Interviewer: How does a helical binder grip a surface where charged side chains and exposed backbone surround small hydrophobic patches? That is the problem posed by this WWE domain-containing protein from unclassified Verrucomicrobiota.

The target sequence is: MTIVESYAIKQVVTALVLVSSVASQAARSHPLDEDAALALLVRTLKHDRVYAKRISLDCITYDTEETTDAYFQFALREKHDAKCGGDPETSPVVDRYRVYRRAEKIKWWESTDDKWRPYDPAKIR

The starting minibinder is: NKKREKLKEELKQLVRDYEYYYKRLKKNKDDDDDDIDWDYRVLYRMFREINAIYSLLNNGKPFESPKYRNKSMDKFFKDKLLPEVEKILKQ

Predicted complex (target, then binder):
């Protein structure tokens, strides 16, 4: 697959250069900034109801732990206060995610294997 | 040094967070195993993080903990985790 796919890609790229740039490529020159990456993560977790049986998203805070050209890494922490309950001197990390800035893909930290895995809400839930 | 003090502060906070979760696990008498599994998953994750930081502060020597998973979490926390963390934090 790889060699044959690489050969076909070169031929397609040559043809596209002759036709001029394709507008769909412009979205890839505009990587997500931190706010957009976080919004994508929050929207995705809400849509998939990842924490619906555990904790309200209003009781989660997001800590940007790492910023690179490729991704943002977020830690999700429990918010402990009068509204959300829990011990106010604690704010445990309950999950970690990477949001890839150009691909707009999410990976999840699976701590049992020490691996970043593709986002899969059924596995995280 | 500055890095060591940052690691110590992080270790203190992780142990507080761990203690919160193990107390919550002890109180959970709900037949819904999803809540118990969630707390256990978070506890295990925090232990691995505590052990990573502890190892950095302890000349590369982590806890050897797997066999305590079959015993009371109270006993492991009180007899192993807390005393070793307190010793390291004094250094």
């Amino acid at each position: 697959m790889t060699i044959v796919e690489s050969y076909a890609i070169k031929q397609v790229v040559t043809a596209l250069v002759l036709v001029s740039s394709v507008a769909s490529q412009a979205a890839r020159s505009h990587p997500l900034d931190e706010d957009a990456a976080l919004a994508l993560l929050v929207r995705t977790l809400k849509h998939d109801r990842v924490y619906a049986k555990r904790i309200s998203l209003d009781c989660i805070t997001y800590d940007t732990e790492e910023t690179t050209d490729a991704y943002f890494q977020f830690a999700l922490r429990e918010k402990h206060d009068a509204k959300c309950g829990g011990d106010p001197e604690t704010s445990p990390v309950v999950d970690r995610y990477r949001v890839y800035r150009r691909a707009e893909k999410i990976k999840w930290w699976e701590s049992t294997d020490d691996k970043w895995r593709p986002y899969d809400p059924a596995k995280i839930r | 040094n500055k890095k060591r003090e940052k690691l110590k502060e992080e270790l203190k906070q992780l142990v507080r967070d761990y203690e919160y979760y193990y107390k919550r696990l002890k109180k959970n008498k709900d037949d819904d195993d999803d809540d118990i599994d969630w707390d256990y998953r978070v506890l295990y994750r925090m232990f691995r993080e505590i052990n990573a930081i502890y190892s950095l502060l302890n000349n590369g020597k982590p806890f050897e903990s797997p066999k305590y998973r079959n015993k009371s979490m109270d006993k492991f926390f009180k007899d192993k985790l807390l005393p070793e963390v307190e010793k390291i934090l004094k250094q």

Designer: It must cover the patches while giving nearby polar groups suitable partners. Every structure and outcome here is computed, and none is measured. Substitutions are always in the binder, and each variant is compared with the baseline, the best design so far.

Interviewer: Is there any binding benefit from R45I+R48H?

Designer: None, it's predicted to be a large liability. These helix 2 arginines form salt bridges with target D95 and D114 and hydrogen bonds to the target backbone. The variant has no reliable pose, perhaps because too much polar anchoring goes at once.

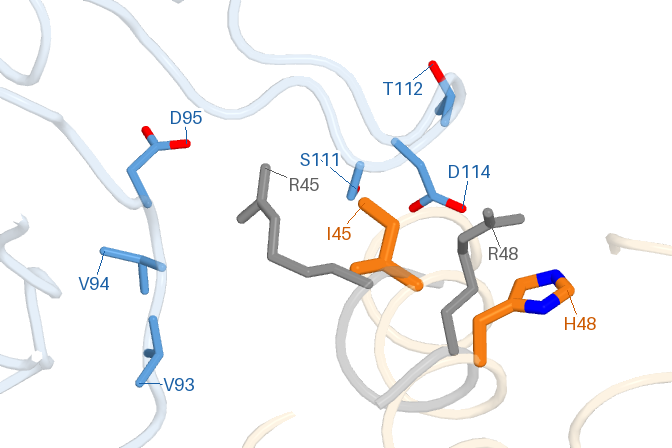
R45I+R48H overlaid on the earlier pose near target V94, D95, S111 and D114, with old side chains gray, new ones orange and target residues blue. In every panel, a dashed line is a polar contact in that particular model; the text counts only contacts that most of the models share.

Interviewer: How does Y20W+D34F+E49Q change binding?

Designer: It sharply erodes predicted binding and leaves the placement uncertain. In the baseline, Y20 on helix 1 rests against target H80, G86, D87 and T90, D34's backbone bonds to target R54, and E49 pairs with target R96. A bulkier ring or either lost charge could be responsible.

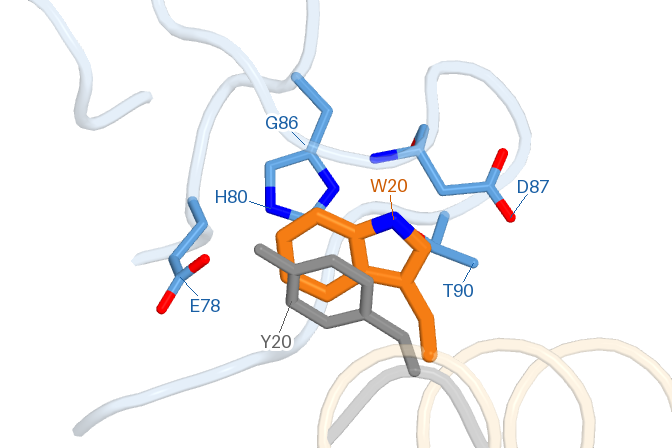
Y20W overlaid on the earlier pose beside target H80, G86, D87 and T90.

Interviewer: Does M46I+E49D sacrifice binding strength?

Designer: No, predicted strength improves greatly, and this becomes the baseline. On helix 2, M46 lay against target P92, whereas isoleucine only grazes P92 and V93. The shorter D49 keeps the salt bridge to target R96. Binder Y44 and R48 gain contact with target S111 and D114 respectively, so the smaller side chains may let the helix settle better.

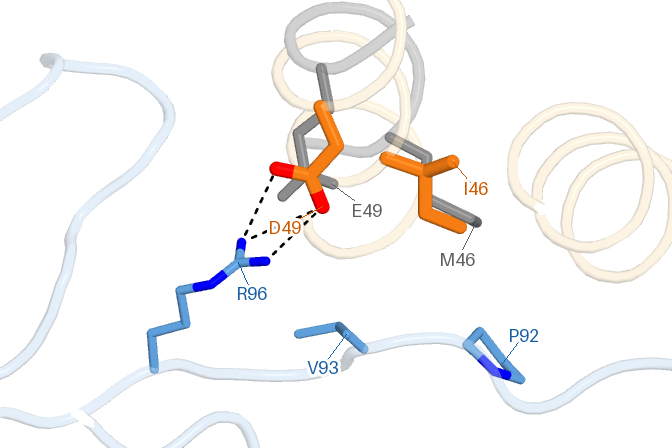
M46I+E49D beside target P92, V93 and R96.

Interviewer: Does anything come of L14V+D34S+D39I?

Designer: Yes, a predicted benefit, so all three carry forward. Positions 14 and 39 make no lasting target contact before or after, and serine keeps the backbone bond to target R54. Binder R48 newly touches target W109 and bonds to the backbone of T112. The effect seems indirect, and the contacts don't reveal which substitution matters.

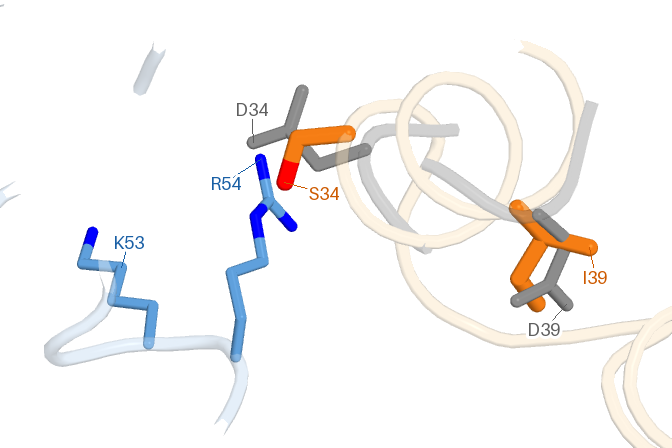
D34S+D39I near target K53 and R54.

Interviewer: What does Y20F+Y68F do to binding?

Designer: Predicted binding falls steeply, with no dependable pose. Binder Y20 sits against the target loop around D87, and Y68, in a binder loop, touches target T112. Each loses only its hydroxyl, so at least one hydroxyl may matter, although neither shows a hydrogen bond to the target.

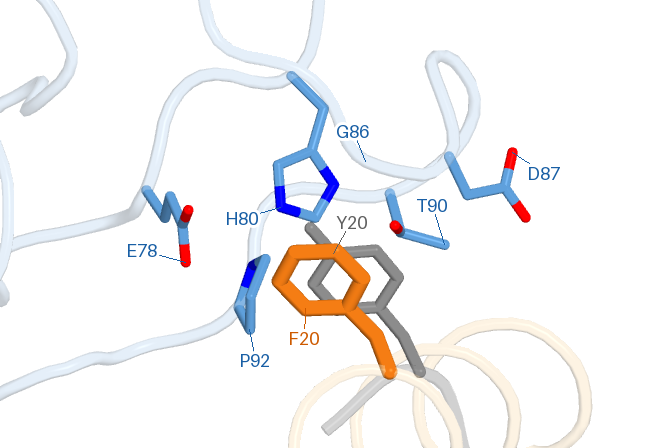
Y20F near target H80, G86, D87 and T90.

Interviewer: Does S34D+R45I cost binding strength?

Designer: No, predicted strength improves, making this the baseline. Position 34 keeps its backbone bond to target R54. Isoleucine gives up arginine's salt bridge to target D95 and backbone bond to V94, but fits against target V93, V94, W109 and S111, a largely hydrophobic patch. Binder R41 now pairs with D95, contacts target W108 and I124, and no longer crowds the positive R54. The earlier loss with R45I may therefore reflect R48H or the different background.

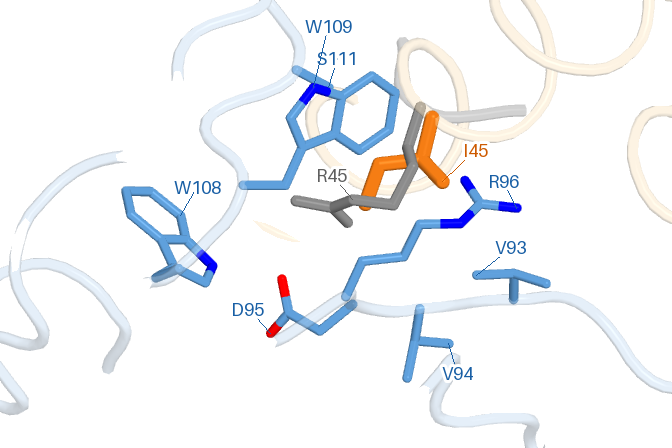
R45I among target V93, V94, D95, W109 and S111.

Interviewer: Any binding benefit from I45Q+R48K?

Designer: None, it's a predicted liability. Glutamine bonds to target R96 but leaves V94 and W109. Lysine forms a salt bridge with target D114, yet loses arginine's contact with W109 and its bond to the T112 backbone. The new polar links apparently don't repay the lost coverage.

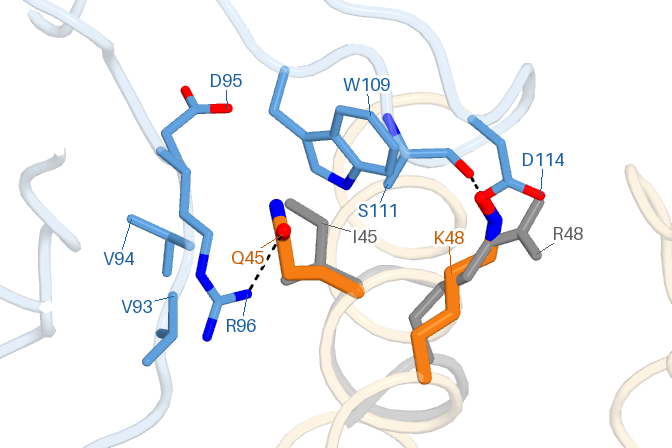
I45Q+R48K near target V94, R96, W109 and D114.

Interviewer: How does Y21L+W38Y+Y68N affect binding?

Designer: It erodes predicted binding. Leucine on helix 1 keeps contact with target P92 but cannot hydrogen-bond to E78 as tyrosine did. Y38 on helix 2 picks up a bond to E78, while losing tryptophan's reach to target Y51 and I55. N68 lets go of target T112. Smaller side chains plausibly cover too little surface.

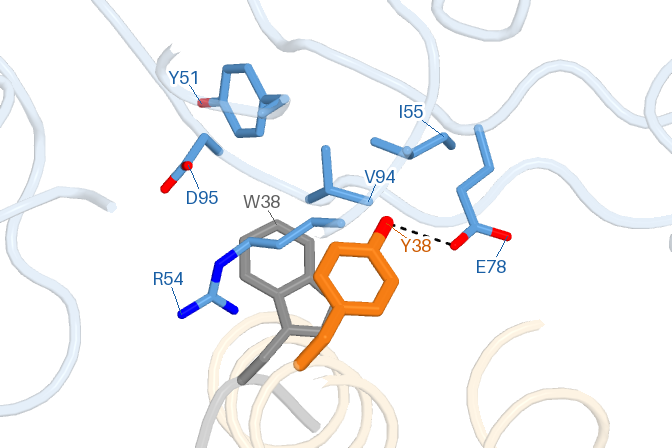
W38Y among target Y51, R54, I55, E78 and V94.

Interviewer: Does Y21L+D35W sacrifice strength?

Designer: Yes, a great deal in the prediction, and the binder's position becomes unclear. The substitutions remove the hydroxyl with which binder Y21 bonds to target E78 and the charge with which D35 pairs with target R54. Either could matter.

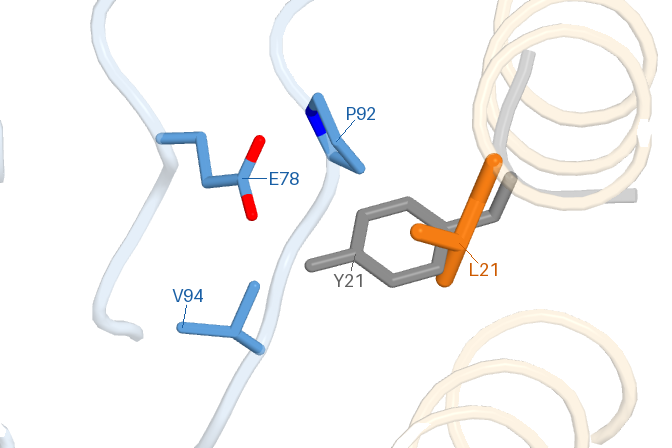
Y21L overlaid on the earlier pose near target E78, P92 and V94.

Interviewer: Is anything gained from Q13A+R24Q?

Designer: No, the predicted loss is large, with no convincing pose. On helix 1, Q13 bonds to the backbone of target E89, and R24 pairs with target E78. Alanine has no polar side chain and glutamine no charge, so the helix may lose its tethers at both ends.

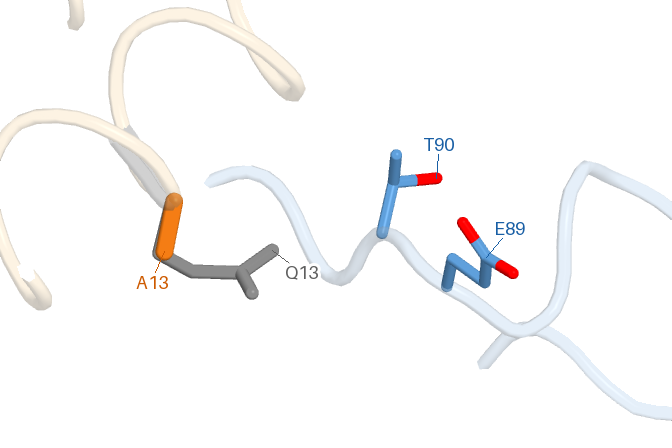
Q13A overlaid on the earlier pose near target E89 and T90.

Interviewer: What happens to binding with D34S+I50T+S55A?

Designer: It weakens in the prediction. Position 34 loses its backbone bond to target R54, and binder Y68 leaves target T112. Positions 50 and 55 have no steady target partner either way. Serine held that bond in an earlier baseline, so the contacts don't single it out as the cause.

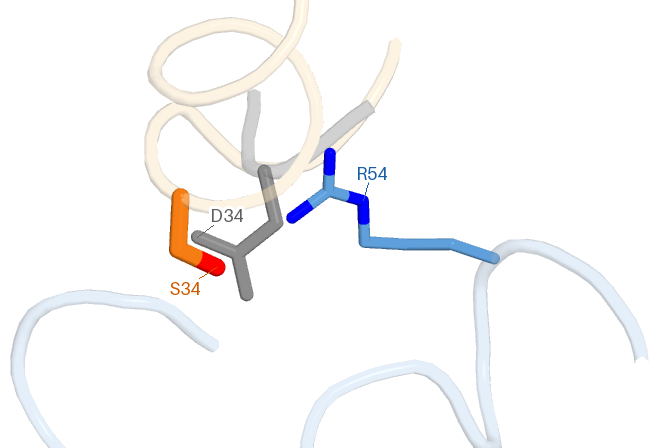
D34S beside target R54.

Interviewer: Is strength given up with D17E+Y44R+I45R?

Designer: Yes, predicted strength drops heavily, and no trustworthy pose emerges. Binder D17 bonds to the backbone of target S91 and touches P92, Y44 covers target S111 and T112, and I45 fills the valine patch. A longer acid and two flexible, charged side chains may suit these close fits poorly.

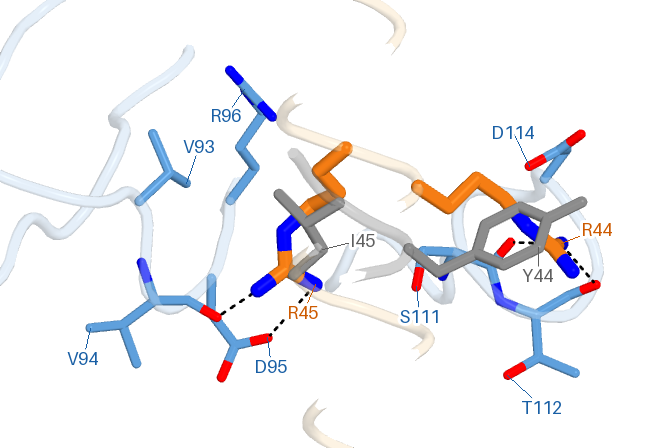
I45R+Y44R near target V93, V94, S111 and T112.

Interviewer: Would D17M+R41M bring a benefit?

Designer: None, it's modelled as a major liability with an unresolved pose. Methionine cannot reproduce binder D17's hydrogen bond to target S91. At 41 it might mimic arginine's hydrocarbon stem against target W108 and I124, but not the salt bridge to D95 or the bond to the I124 backbone.

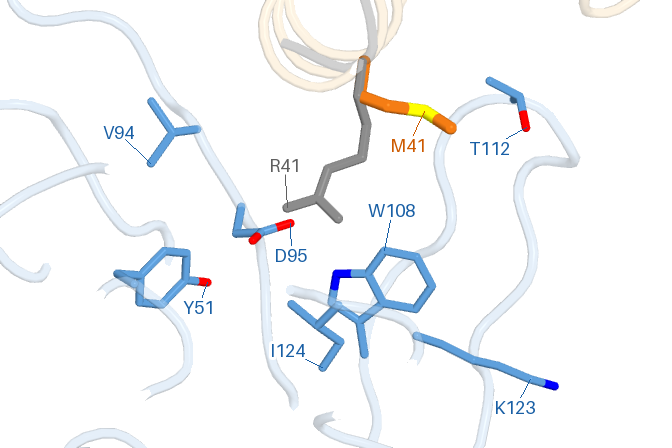
R41M overlaid on the earlier pose near target D95, W108 and I124.

Interviewer: What does R16D+D17Q+D34E do?

Designer: It severely erodes predicted binding, leaving no clear pose. Binder R16 only brushes target E89 and T90, but an acid there could repel E89. The other substitutions lengthen residues that bond to target S91 and R54, which may upset their spacing.

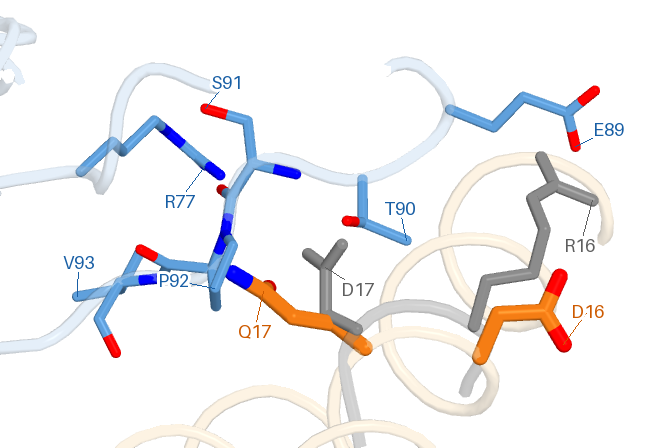
D17Q+R16D overlaid on the earlier pose near target E89, T90, S91 and P92.

Interviewer: Does D17E+Y44F sacrifice binding strength?

Designer: Yes, the predicted sacrifice is large, and the placement is doubtful. Glutamate keeps the charge but adds a carbon beside target S91, and phenylalanine drops a hydroxyl near target S111 and T112. Aspartate's short reach may be important, though position 17 never changes alone.

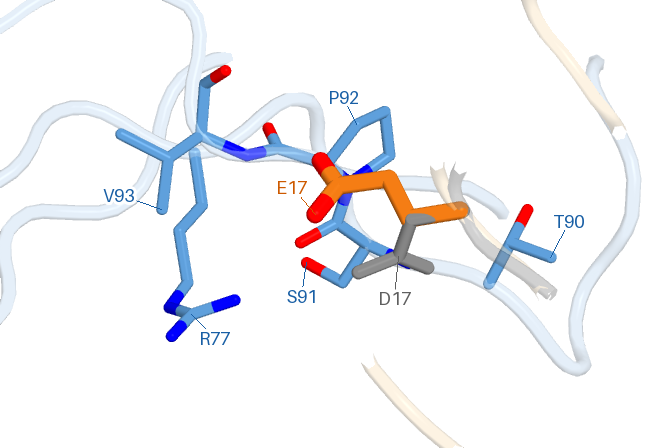
D17E overlaid on the earlier pose near target S91 and P92.

Interviewer: Any benefit from Y20H+R48F?

Designer: None, predicted binding is far worse, and the binder adopts another pose. Its H20 bonds to target E104 and its F48 lies against target H47, away from their former partners. Phenylalanine cannot make arginine's bonds to the backbone of target S111 and T112, which may help explain the move.

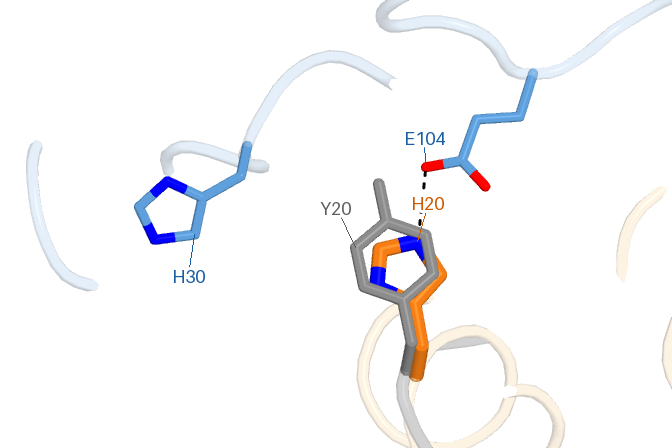
Y20H near target H30 and E104, with the old binder overlaid on the new pose.

Interviewer: How does R24E+D49N change binding?

Designer: It erodes predicted binding badly, and the pose is uncertain. Binder position 24 goes from attracting target E78 to sharing its charge, while asparagine neutralizes the partner of target R96. Charge matching probably matters at one or both sites.

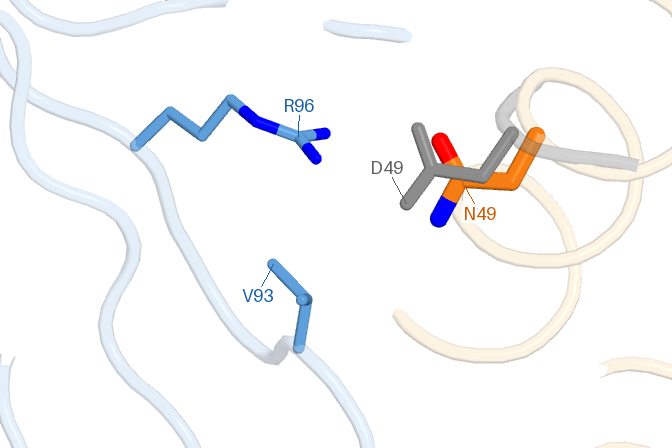
D49N overlaid on the earlier pose near target V93 and R96.

Interviewer: Does Y44Q+I45K cost strength?

Designer: Yes, predicted strength declines despite new polar contacts. Glutamine hydrogen-bonds to target S111 and T112, where tyrosine lay against them. Lysine pairs with target D95, while binder R41 loses D95, W108 and I124 and sits near the positive target R54. The two basic residues may compete for one acid.

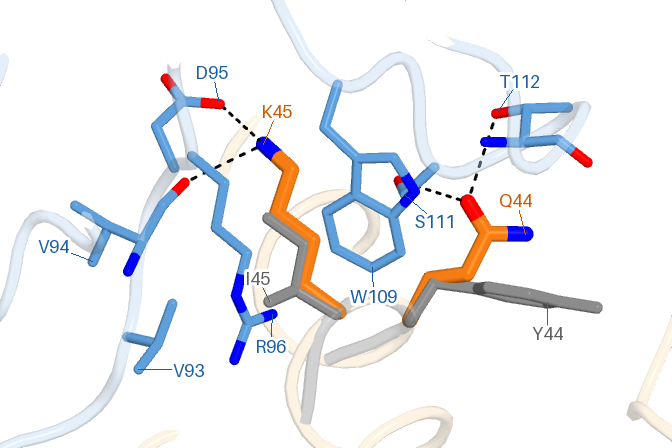
I45K+Y44Q near target V94, D95, S111 and T112.

Interviewer: Does binding benefit from I45R+N51Y?

Designer: No, it's a large predicted liability. Arginine regains target D95 and the V94 backbone but lacks isoleucine's contacts with V93, W109 and S111. Binder R41 again loses D95 and W108, and binder D35 loses target R54. This fits the same competition, although position 51, which has no steady target contact, could contribute indirectly.

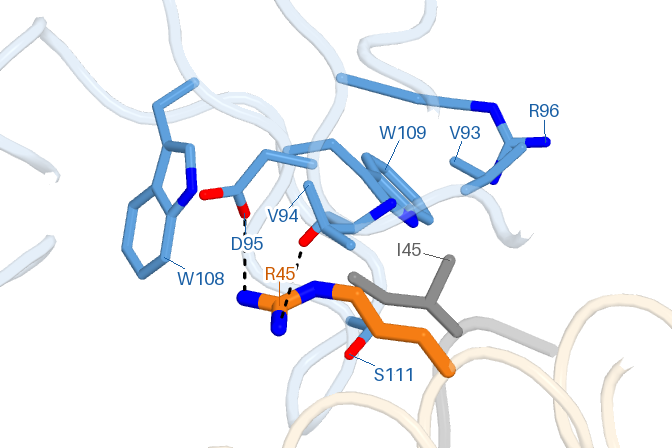
I45R near target V93, V94, D95 and W109.

Interviewer: Which design comes out best overall?

Designer: The baseline reached with S34D+R45I. It differs from the start by L14V+D39I+R45I+M46I+E49D, has a confidently modelled interface and is predicted to bind far better.

Its sequence is: NKKREKLKEELKQVVRDYEYYYKRLKKNKDDDDDDIDWIYRVLYIIFRDINAIYSLLNNGKPFESPKYRNKSMDKFFKDKLLPEVEKILKQ

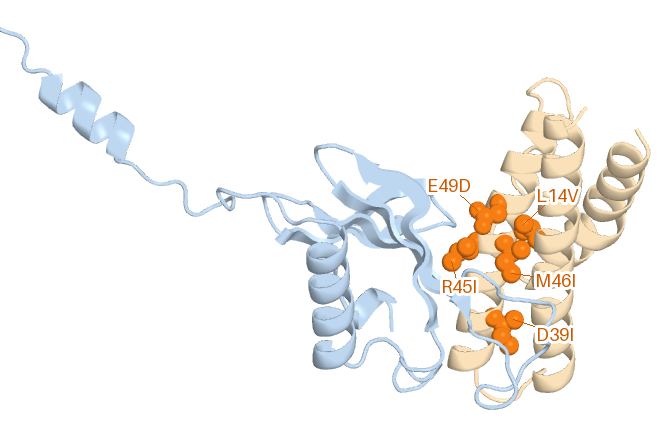
The final complex, with the target pale blue, the binder pale orange and side chains that differ from the start as orange spheres.

Interviewer: What does this target want from a binder?

Designer: On helix 2, the predictions favor a compact hydrophobic residue at 45 against target V93, V94 and W109, leaving target D95 to an arginine at 41. They favor arginine at 48 for the backbone of target S111 and T112, tryptophan at 38 across target Y51, R54, I55 and V94, and acids at 35 and 49 facing target R54 and R96. Isoleucine at 46 and aspartate at 49 do well together.

On helix 1, they favor glutamine at 13 and a short acid at 17 for the target backbone, tyrosine at 20 against the loop around target D87, and tyrosine at 21 and arginine at 24 for target E78. Tyrosines at binder 44 and 68 cover target T112.

They disfavor a positive residue at 45 beside binder R41, neutralized or reversed charge pairs, and trimmed aromatic side chains. Because the substitutions come in groups, these preferences are inferences from combinations, and each position's own share remains uncertain.